The target is a winged helix DNA-binding domain-containing protein from Pseudonocardiaceae.

Target sequence: MTDDERRALRHAAEGAVLFHSGLWGVPTGFLWAGPDGGPAGRVPQWVTEALTVLERRGLVVFRVVLGTKDVAVRVTEAGLRALGRKNTA

Starting antibody Fv, with heavy (HC) and light (LC) chains each numbered sequentially: VH: EVQLVQSGAEVKKPGASVKVSCKASGYDFDDYSMHWVRQAPGQGLEWIGYISPIDGFATYRRKFQGRVTMTADTSTSTVYMELSSLRSEDTAVYYCARIPPEERGVYAFAYWGQGTLVTVSS VL: DVQVTQSPSSLSASVGDRVTITCRSSQSIDDGNGNNDFSWYLHKPGKAPQLLIYEISNRASGVPDRFSGSGSGTDFTLTISSLQPEDFATYYCQQRYGTSYTFGQGTKVEIK

Predicted starting complex, target first:
Amino acid sequence: MTDDERRALRHAAEGAVLFHSGLWGVPTGFLWAGPDGGPAGRVPQWVTEALTVLERRGLVVFRVVLGTKDVAVRVTEAGLRALGRKNTA
Amino acid sequence: EVQLVQSGAEVKKPGASVKVSCKASGYDFDDYSMHWVRQAPGQGLEWIGYISPIDGFATYRRKFQGRVTMTADTSTSTVYMELSSLRSEDTAVYYCARIPPEERGVYAFAYWGQGTLVTVSS
Amino acid sequence: DVQVTQSPSSLSASVGDRVTITCRSSQSIDDGNGNNDFSWYLHKPGKAPQLLIYEISNRASGVPDRFSGSGSGTDFTLTISSLQPEDFATYYCQQRYGTSYTFGQGTKVEIK
Repeated sequence: MTDDERRALRHAAEGAVLFHSGLWGVPTGFLWAGPDGGPAGRVPQWVTEALTVLERRGLVVFRVVLGTKDVAVRVTEAGLRALGRKNTA
Repeated sequence: EVQLVQSGAEVKKPGASVKVSCKASGYDFDDYSMHWVRQAPGQGLEWIGYISPIDGFATYRRKFQGRVTMTADTSTSTVYMELSSLRSEDTAVYYCARIPPEERGVYAFAYWGQGTLVTVSS
Repeated sequence: DVQVTQSPSSLSASVGDRVTITCRSSQSIDDGNGNNDFSWYLHKPGKAPQLLIYEISNRASGVPDRFSGSGSGTDFTLTISSLQPEDFATYYCQQRYGTSYTFGQGTKVEIK
């Protein structure tokens, strides 16, 4: 896991990332979650690339639902192990 | 074991700033955000915001935007919360807090510092 | 911000009593995936808060089974099935939505 992927995974673990499934004229992609839980702008390209890899590897998950509602990017149990577990006992 | 040890009590005048520290041990400091929560006398708990130590990304509750700044020092495993333009209403016990290490995505505070009393008086 | 209203503000009870505390959020806190990040804490003067319940109904490690949580929609409840001497404290609910965390105003449980 690259440094960028680890950083993106931490943002997701803190609830800071939403997925926008796309509306007319608004492309699909990842957004920052603002303090109110709503969208607060698009993530940088390095975050998009990192999250794409993390999703393929099963470290994050989110529903892909067409509509106006953005969904949280959620960290899986595998993702939490990759993030915070330094050593196994 | 996870330990969060905070700096000592502070007495400040209105208009001043205060900087409270929280030193973490017992885990990889970079792997978890640090949250700050306060309790004013006779009041409930109030979440202030959090900082991610690895990249310095922080989010603050709207009422604190512009008055609070959080920073992290990876070399000392310490986070800081600075609150400026202090008023009597900012008198409170300030806690640092962290989410649990469990394998699940849990958004609840399992680990807390001992608290730091900040008193703002004329 | 999503607001949380907690009730009652205080209550008097005896050891052995069943105690219920409620919180209501101003809107659904569902994250779009069906998750509801709702928690309960116990807080005694001079001590840090203690996590009791997370994700509506899961007890934190070491929390006795007399504590239970439930909820649906916007309404959430903490129940203490048989109050013990160590349970006299102030209880807080806490929700998380987006990057924001919000606590209820608290319920002080006092000895009758």

Every structure and outcome here is a computed prediction, not a laboratory measurement.

## Mutant 1

Problem: With the starting design as the reference, what does HC p.Glu103Val/LC p.Asp31Leu do in CDR-H3 and CDR-L1?

Solution: Predicted affinity is about the same, so the reference stays. HC Val103 rests on target Gly84, whereas the glutamate only grazes the target. LC Leu31 gives up aspartate's salt bridge to target Arg74 and backbone hydrogen bond with Ala72. The pose shifts, and gains may offset losses.

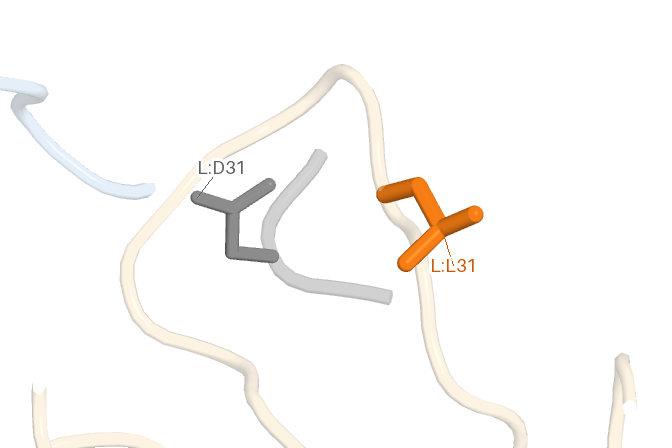
LC p.Asp31Leu, with the old binder overlaid on the new pose, old side chain gray and new orange; target residues, otherwise blue, are too distant to draw. Only one of the repeated predictions is pictured each time, with dashes for its possible hydrogen bonds; the text counts only contacts that most of the models share.

## Mutant 2

Problem: Does adding a hydroxyl in CDR-H2, through HC p.Phe57Tyr, matter?

Solution: The swap is computed to be neutral and is not kept. Either ring lies against target His11, suggesting that the hydroxyl adds little.

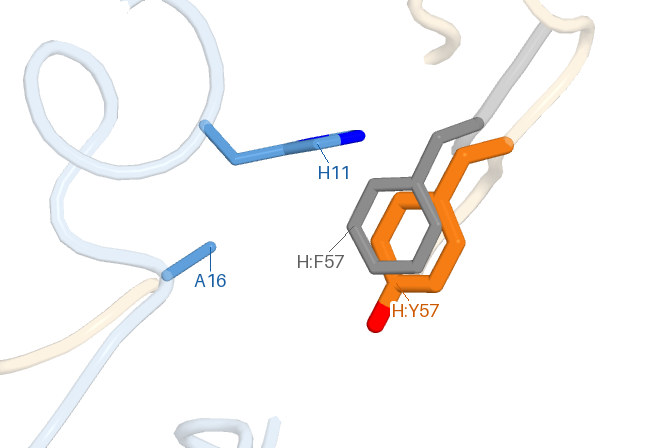
HC p.Phe57Tyr beside target His11 and Ala16.

## Mutant 3

Problem: How does HC p.Glu102Ile, in CDR-H3, compare?

Solution: Predicted affinity is higher, and this becomes the reference. Glutamate only brushes target Leu80, while isoleucine packs against Ala13 and Leu83, a nonpolar helical patch that probably suits hydrocarbon better than charge. The pose shifts, bringing HC Phe57 onto target Ala16 and Trp32 and parting LC Asp31 from target Ala72.

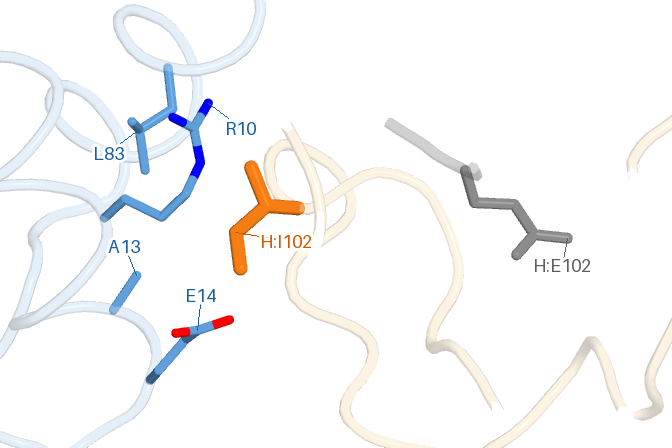
HC p.Glu102Ile among target Arg10, Ala13, Glu14 and Leu83, with the old binder overlaid on the new pose.

## Mutant 4

Problem: What follows from HC p.Asp55Ser/LC p.Arg96His, in CDR-H2 and CDR-L3?

Solution: The pair is predicted to weaken binding greatly and is dropped. In the reference, HC Asp55 hydrogen-bonds to target His11, and LC Arg96 to the backbone of target Ala13 and Glu14. Shorter side chains may not reach these partners, but the mutant cannot be placed reliably enough to tell.

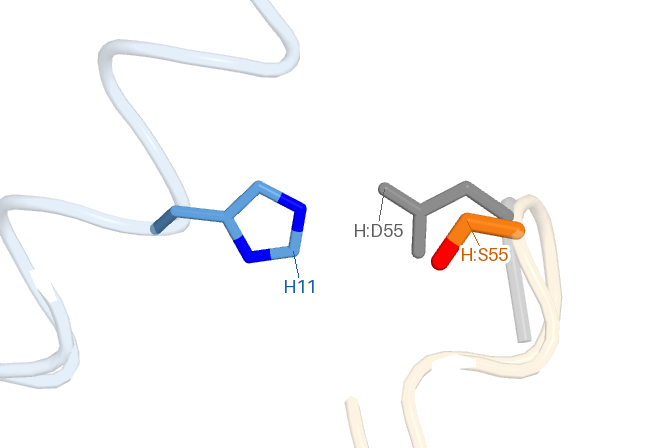
HC p.Asp55Ser near target His11, overlaid on the reference pose.

## Mutant 5

Problem: How does HC p.Asp55His/p.Glu103Ile fare?

Solution: It is far inferior by the score, and the reference stands. The swaps replace acids that touch target His11 and Gly84, respectively. Losing negative charge near an arginine-rich surface may hurt, though the new geometry is uncertain.

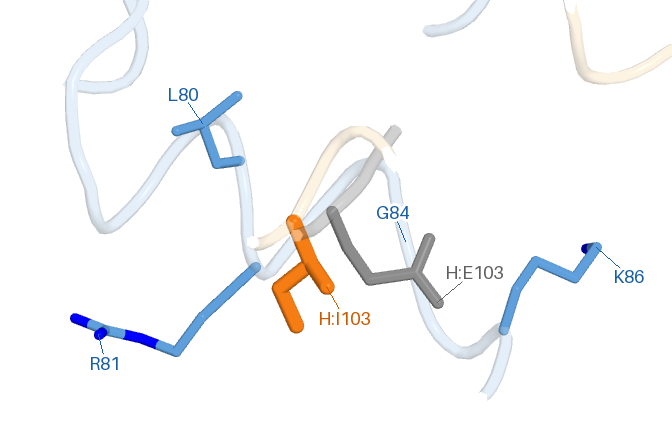
HC p.Glu103Ile with target Leu80, Arg81, Gly84 and Lys86.

## Mutant 6

Problem: What happens with HC p.Tyr50Trp/LC p.Asp31Leu, in CDR-H2 and CDR-L1?

Solution: Predicted affinity hardly moves, and neither swap is kept. The larger HC Trp50 presses on target Glu14, which tyrosine only skims. That may balance the loss of LC Asp31's salt bridge to target Arg74 and HC Ile102's contact with target Ala13.

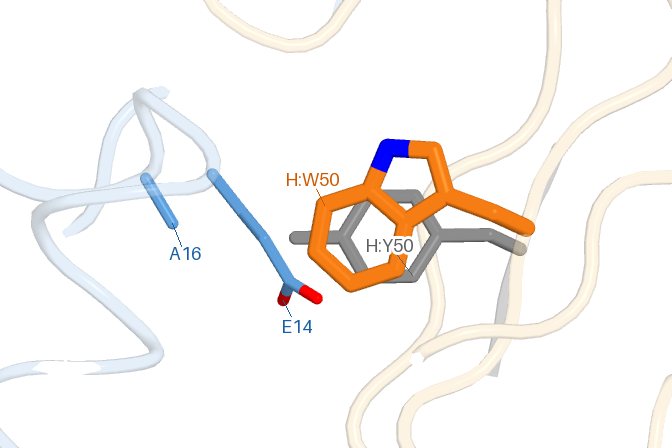
HC p.Tyr50Trp beside target Glu14 and Ala16.

## Mutant 7

Problem: What is the effect of HC p.Asp31Arg/LC p.Ser100Thr, in CDR-H1 and CDR-L3?

Solution: The pair is computed to be unfavorable and is discarded. HC Arg31 keeps the backbone bond to target Arg10 and adds hydrogen bonds to the backbone of Leu83 and Arg85. However, it puts positive charge beside target Arg6 and Arg10, and repulsion plausibly outweighs the gain. LC Thr100, like serine, bonds to the backbone of target Pro35, though the packing there is lost.

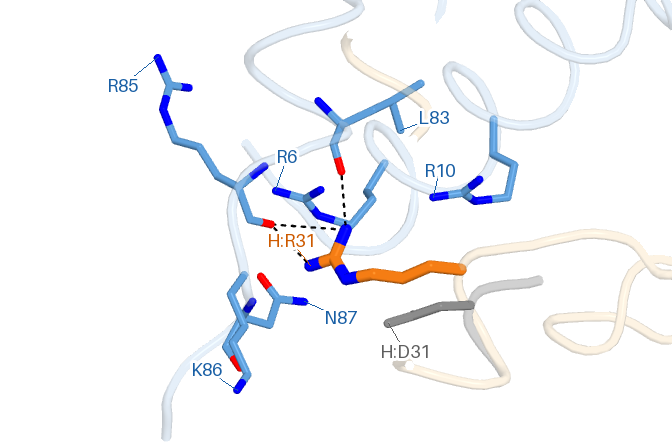
HC p.Asp31Arg near target Arg6, Arg10, Leu83 and Arg85.

## Mutant 8

Problem: How do the larger side chains of HC p.Ser33Ile/p.Phe57Trp, in CDR-H1 and CDR-H2, compare?

Solution: Predicted affinity is much lower, so the reference holds. Isoleucine cannot reproduce HC Ser33's hydrogen bond to target Glu14, and tryptophan might crowd the phenylalanine's site against target His11, Ala16 and Trp32. No dependable pose emerges to test either idea.

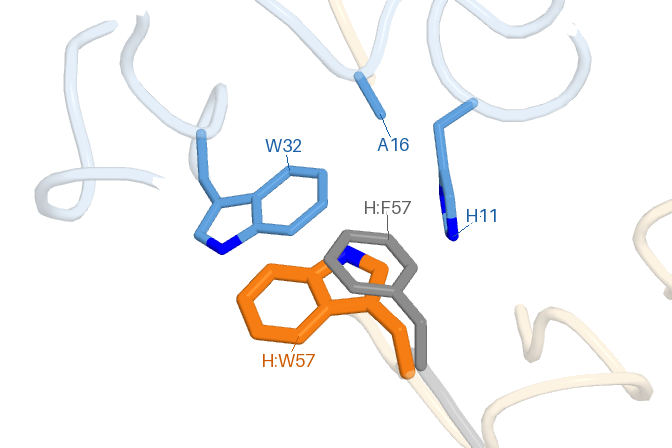
HC p.Phe57Trp with target His11, Ala16 and Trp32.

## Mutant 9

Problem: What does HC p.Glu103Leu/LC p.Ser100Trp do?

Solution: It is computed to be strongly unfavorable and is set aside. In the reference, HC Glu103 lies on target Gly84, and LC Ser100 bonds to the backbone of target Pro35. Tryptophan may be too bulky for that loop, but the mutant's placement is unresolved.

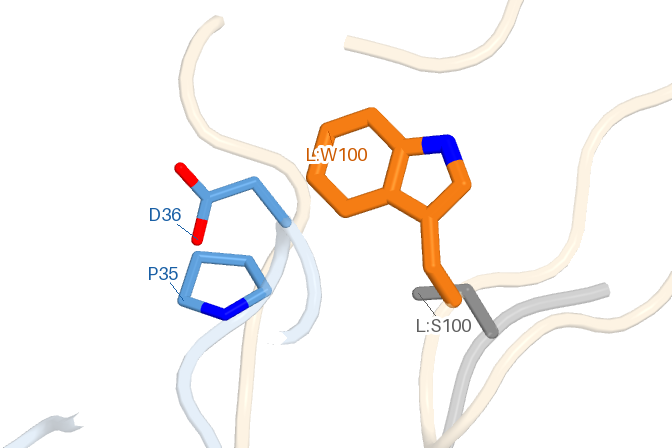
LC p.Ser100Trp beside target Pro35 and Asp36.

## Mutant 10

Problem: And what about HC p.Glu103Leu/LC p.Arg96Ala?

Solution: This pair is predicted to weaken binding sharply and is also dropped. Alanine cannot make LC Arg96's bonds to the backbone of target Ala13 and Glu14. That is a plausible cause, but there is no trustworthy pose, and the leucine may contribute.

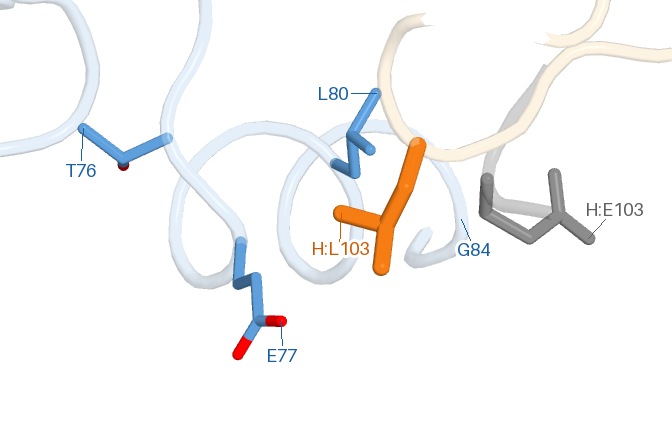
HC p.Glu103Leu near target Thr76, Glu77, Leu80 and Gly84, overlaid on the reference pose.

## Mutant 11

Problem: How does HC p.Asp30Trp/LC p.Thr99Val, in CDR-H1 and CDR-L3, fare?

Solution: It is superior by the score and becomes the reference. Valine trades threonine's hydroxyl for a methyl, keeping contact with target Ala16 and adding Gly15. HC Thr59 also settles against target Pro35. Neither residue at HC position 30 touches the target consistently, so nonpolar packing by valine is the likelier explanation, although the swaps are not tested separately.

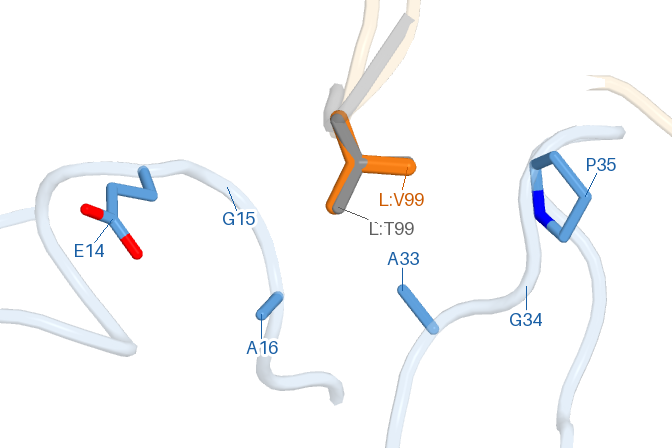
LC p.Thr99Val near target Gly15, Ala16, Ala33 and Pro35.

## Mutant 12

Problem: What results from HC p.Tyr50Lys/p.Asp55Ser, both in CDR-H2?

Solution: Predicted affinity is far lower, and the reference stays. Lysine bonds to the backbone of target Glu14 but forfeits the ring's packing there, while serine loses aspartate's hydrogen bond to target His11. Either loss, or both, could be responsible.

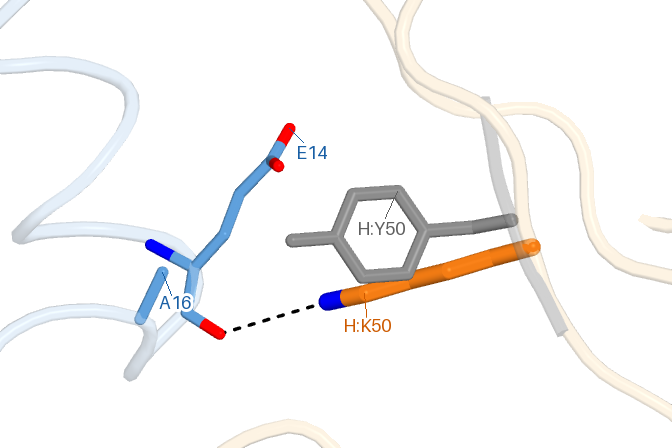
HC p.Tyr50Lys beside target Glu14 and Ala16.

## Mutant 13

Problem: In the same loop, how does HC p.Ser52Lys/p.Phe57Ser compare?

Solution: By the score it is greatly inferior, and it is discarded. The ring that meets target His11 and Trp32 disappears, and a serine just within reach of target Arg10 becomes long and positive. Lost packing and repulsion are both possible, though no reliable structure shows them.

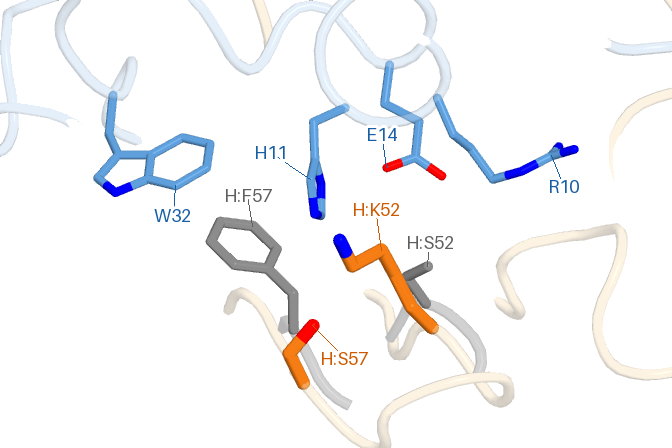
HC p.Ser52Lys/p.Phe57Ser with target Arg10, His11, Glu14 and Trp32, overlaid on the reference pose.

## Mutant 14

Problem: What does HC p.Ser52Glu/LC p.Asn33Ser, in CDR-H2 and CDR-L1, change?

Solution: The pair is computed to be roughly neutral and is not kept. HC Glu52 gains packing and a hydrogen bond with target His11, while LC Ser33 touches target Arg74 as asparagine does. The contacts do not explain why the added bond brings no advantage.

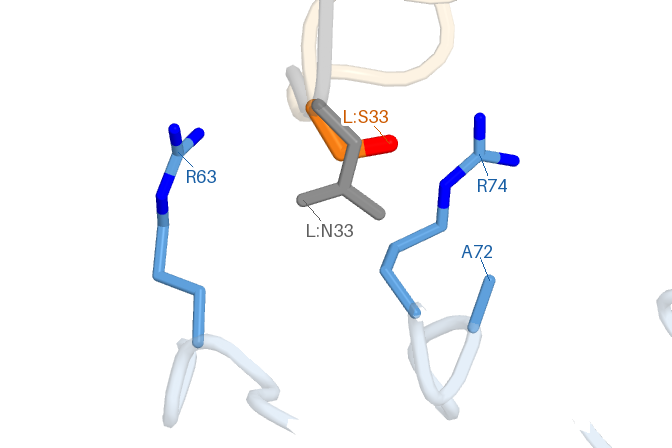
LC p.Asn33Ser with target Arg63, Ala72 and Arg74.

## Mutant 15

Problem: Does adding an acid to CDR-L1, through LC p.Gly32Asp, matter?

Solution: Predicted affinity is essentially unchanged, and the reference remains. Glycine grazes target Arg63, and aspartate merely grazes Arg74, without a salt bridge. LC Asn33 also loses its packing against that arginine.

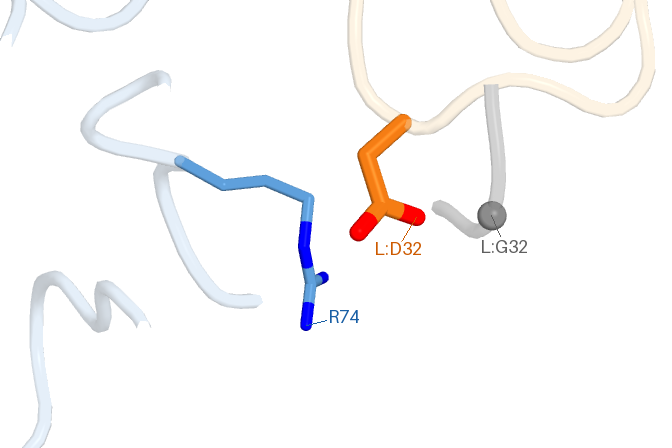
LC p.Gly32Asp near target Arg74, with the old binder overlaid on the new pose.

## Mutant 16

Problem: What happens with HC p.Glu103Tyr/p.Tyr107Ile, both in CDR-H3?

Solution: The swaps are predicted to weaken binding greatly and are dropped. HC Tyr103 adds target Leu83 to its position's Gly84 contact, but HC Ile107 scarcely reaches target Ala13, losing tyrosine's packing and hydrogen bond. LC Arg96 loses its bond to that alanine too. Loosening there may outweigh the added packing.

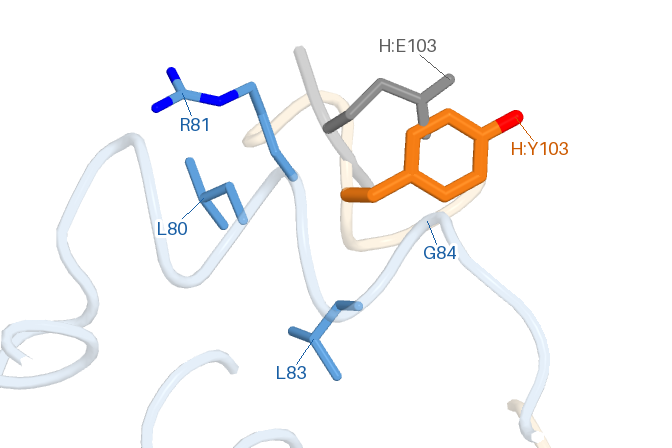
HC p.Glu103Tyr with target Leu80, Arg81, Leu83 and Gly84.

## Mutant 17

Problem: How does HC p.Tyr107Phe/LC p.Gly34Tyr, in CDR-H3 and CDR-L1, compare?

Solution: It is predicted to strengthen binding and becomes the reference. HC Phe107 gives up the hydrogen bond to target Ala13 but still packs there, hinting that the ring matters more than the hydroxyl. Where glycine makes no lasting contact, LC Tyr34 covers target Leu18 and Ala72 and bonds to the backbone of Gly37. This added surface probably helps, though neither swap is isolated.

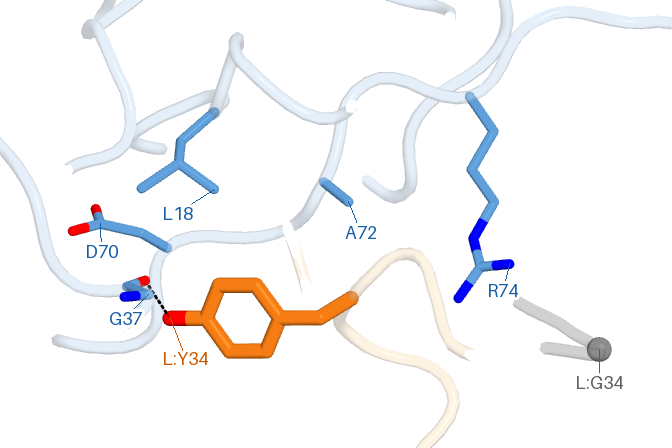
LC p.Gly34Tyr among target Leu18, Gly37, Ala72 and Arg74, with the old binder overlaid on the new pose.

## Mutant 18

Problem: What does LC p.Tyr34Pro do at that same CDR-L1 position?

Solution: It is about level by the score, so tyrosine stays. Proline keeps contact with target Ala72 and exchanges Leu18 and Gly37 for Arg74. Packing here apparently needs neither an aromatic ring nor a hydroxyl.

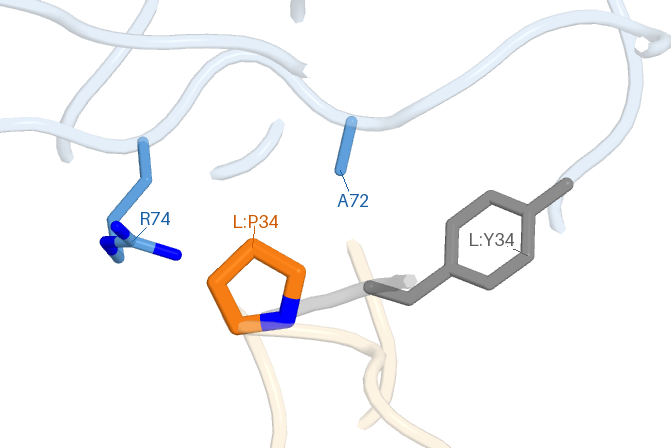
LC p.Tyr34Pro beside target Ala72 and Arg74, with the old binder overlaid on the new pose.

## What the predictions favor

Mutant 17 is the best design overall, with predicted affinity far higher than the start's. It carries HC p.Asp30Trp/p.Glu102Ile/p.Tyr107Phe and LC p.Gly34Tyr/p.Thr99Val.

Final sequence: VH: EVQLVQSGAEVKKPGASVKVSCKASGYDFWDYSMHWVRQAPGQGLEWIGYISPIDGFATYRRKFQGRVTMTADTSTSTVYMELSSLRSEDTAVYYCARIPPIERGVFAFAYWGQGTLVTVSS VL: DVQVTQSPSSLSASVGDRVTITCRSSQSIDDGNYNNDFSWYLHKPGKAPQLLIYEISNRASGVPDRFSGSGSGTDFTLTISSLQPEDFATYYCQQRYGVSYTFGQGTKVEIK

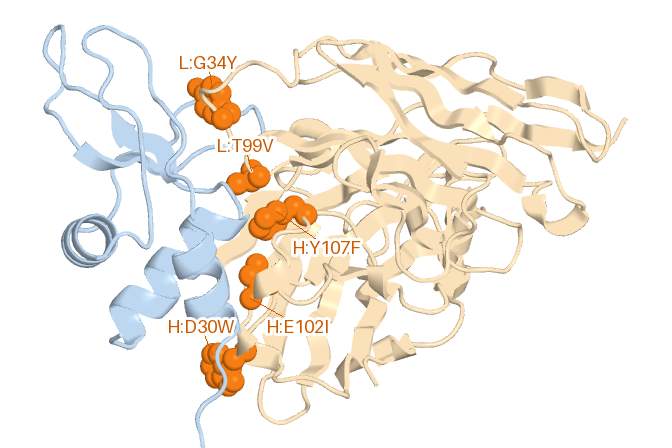
The final complex, with the target pale blue, the binder pale orange and side chains that differ from the start as orange spheres.

The predictions favor nonpolar packing, most clearly isoleucine at HC 102 against the target helix bearing Leu80 and Leu83. Paired swaps also point to an aromatic ring at HC 107 on target Ala13, valine at LC 99 on target Gly15 and Ala16, and a side chain at LC 34 on target Ala72, where tyrosine and proline serve equally. Rings suit HC 50 and 57, over target Glu14 and His11.

They also favor keeping the polar contacts: HC Ser33 with target Glu14, HC Asp55 with target His11, HC Asp31 with target Arg10, and LC Arg96 and Ser100 with the target backbone. The changes to avoid, each inferred from paired swaps, are removing these hydrogen-bonding groups, adding bulk at HC 33 or LC 100, losing the rings at HC 50, 57 or 107, and placing positive charge near target Arg6 and Arg10.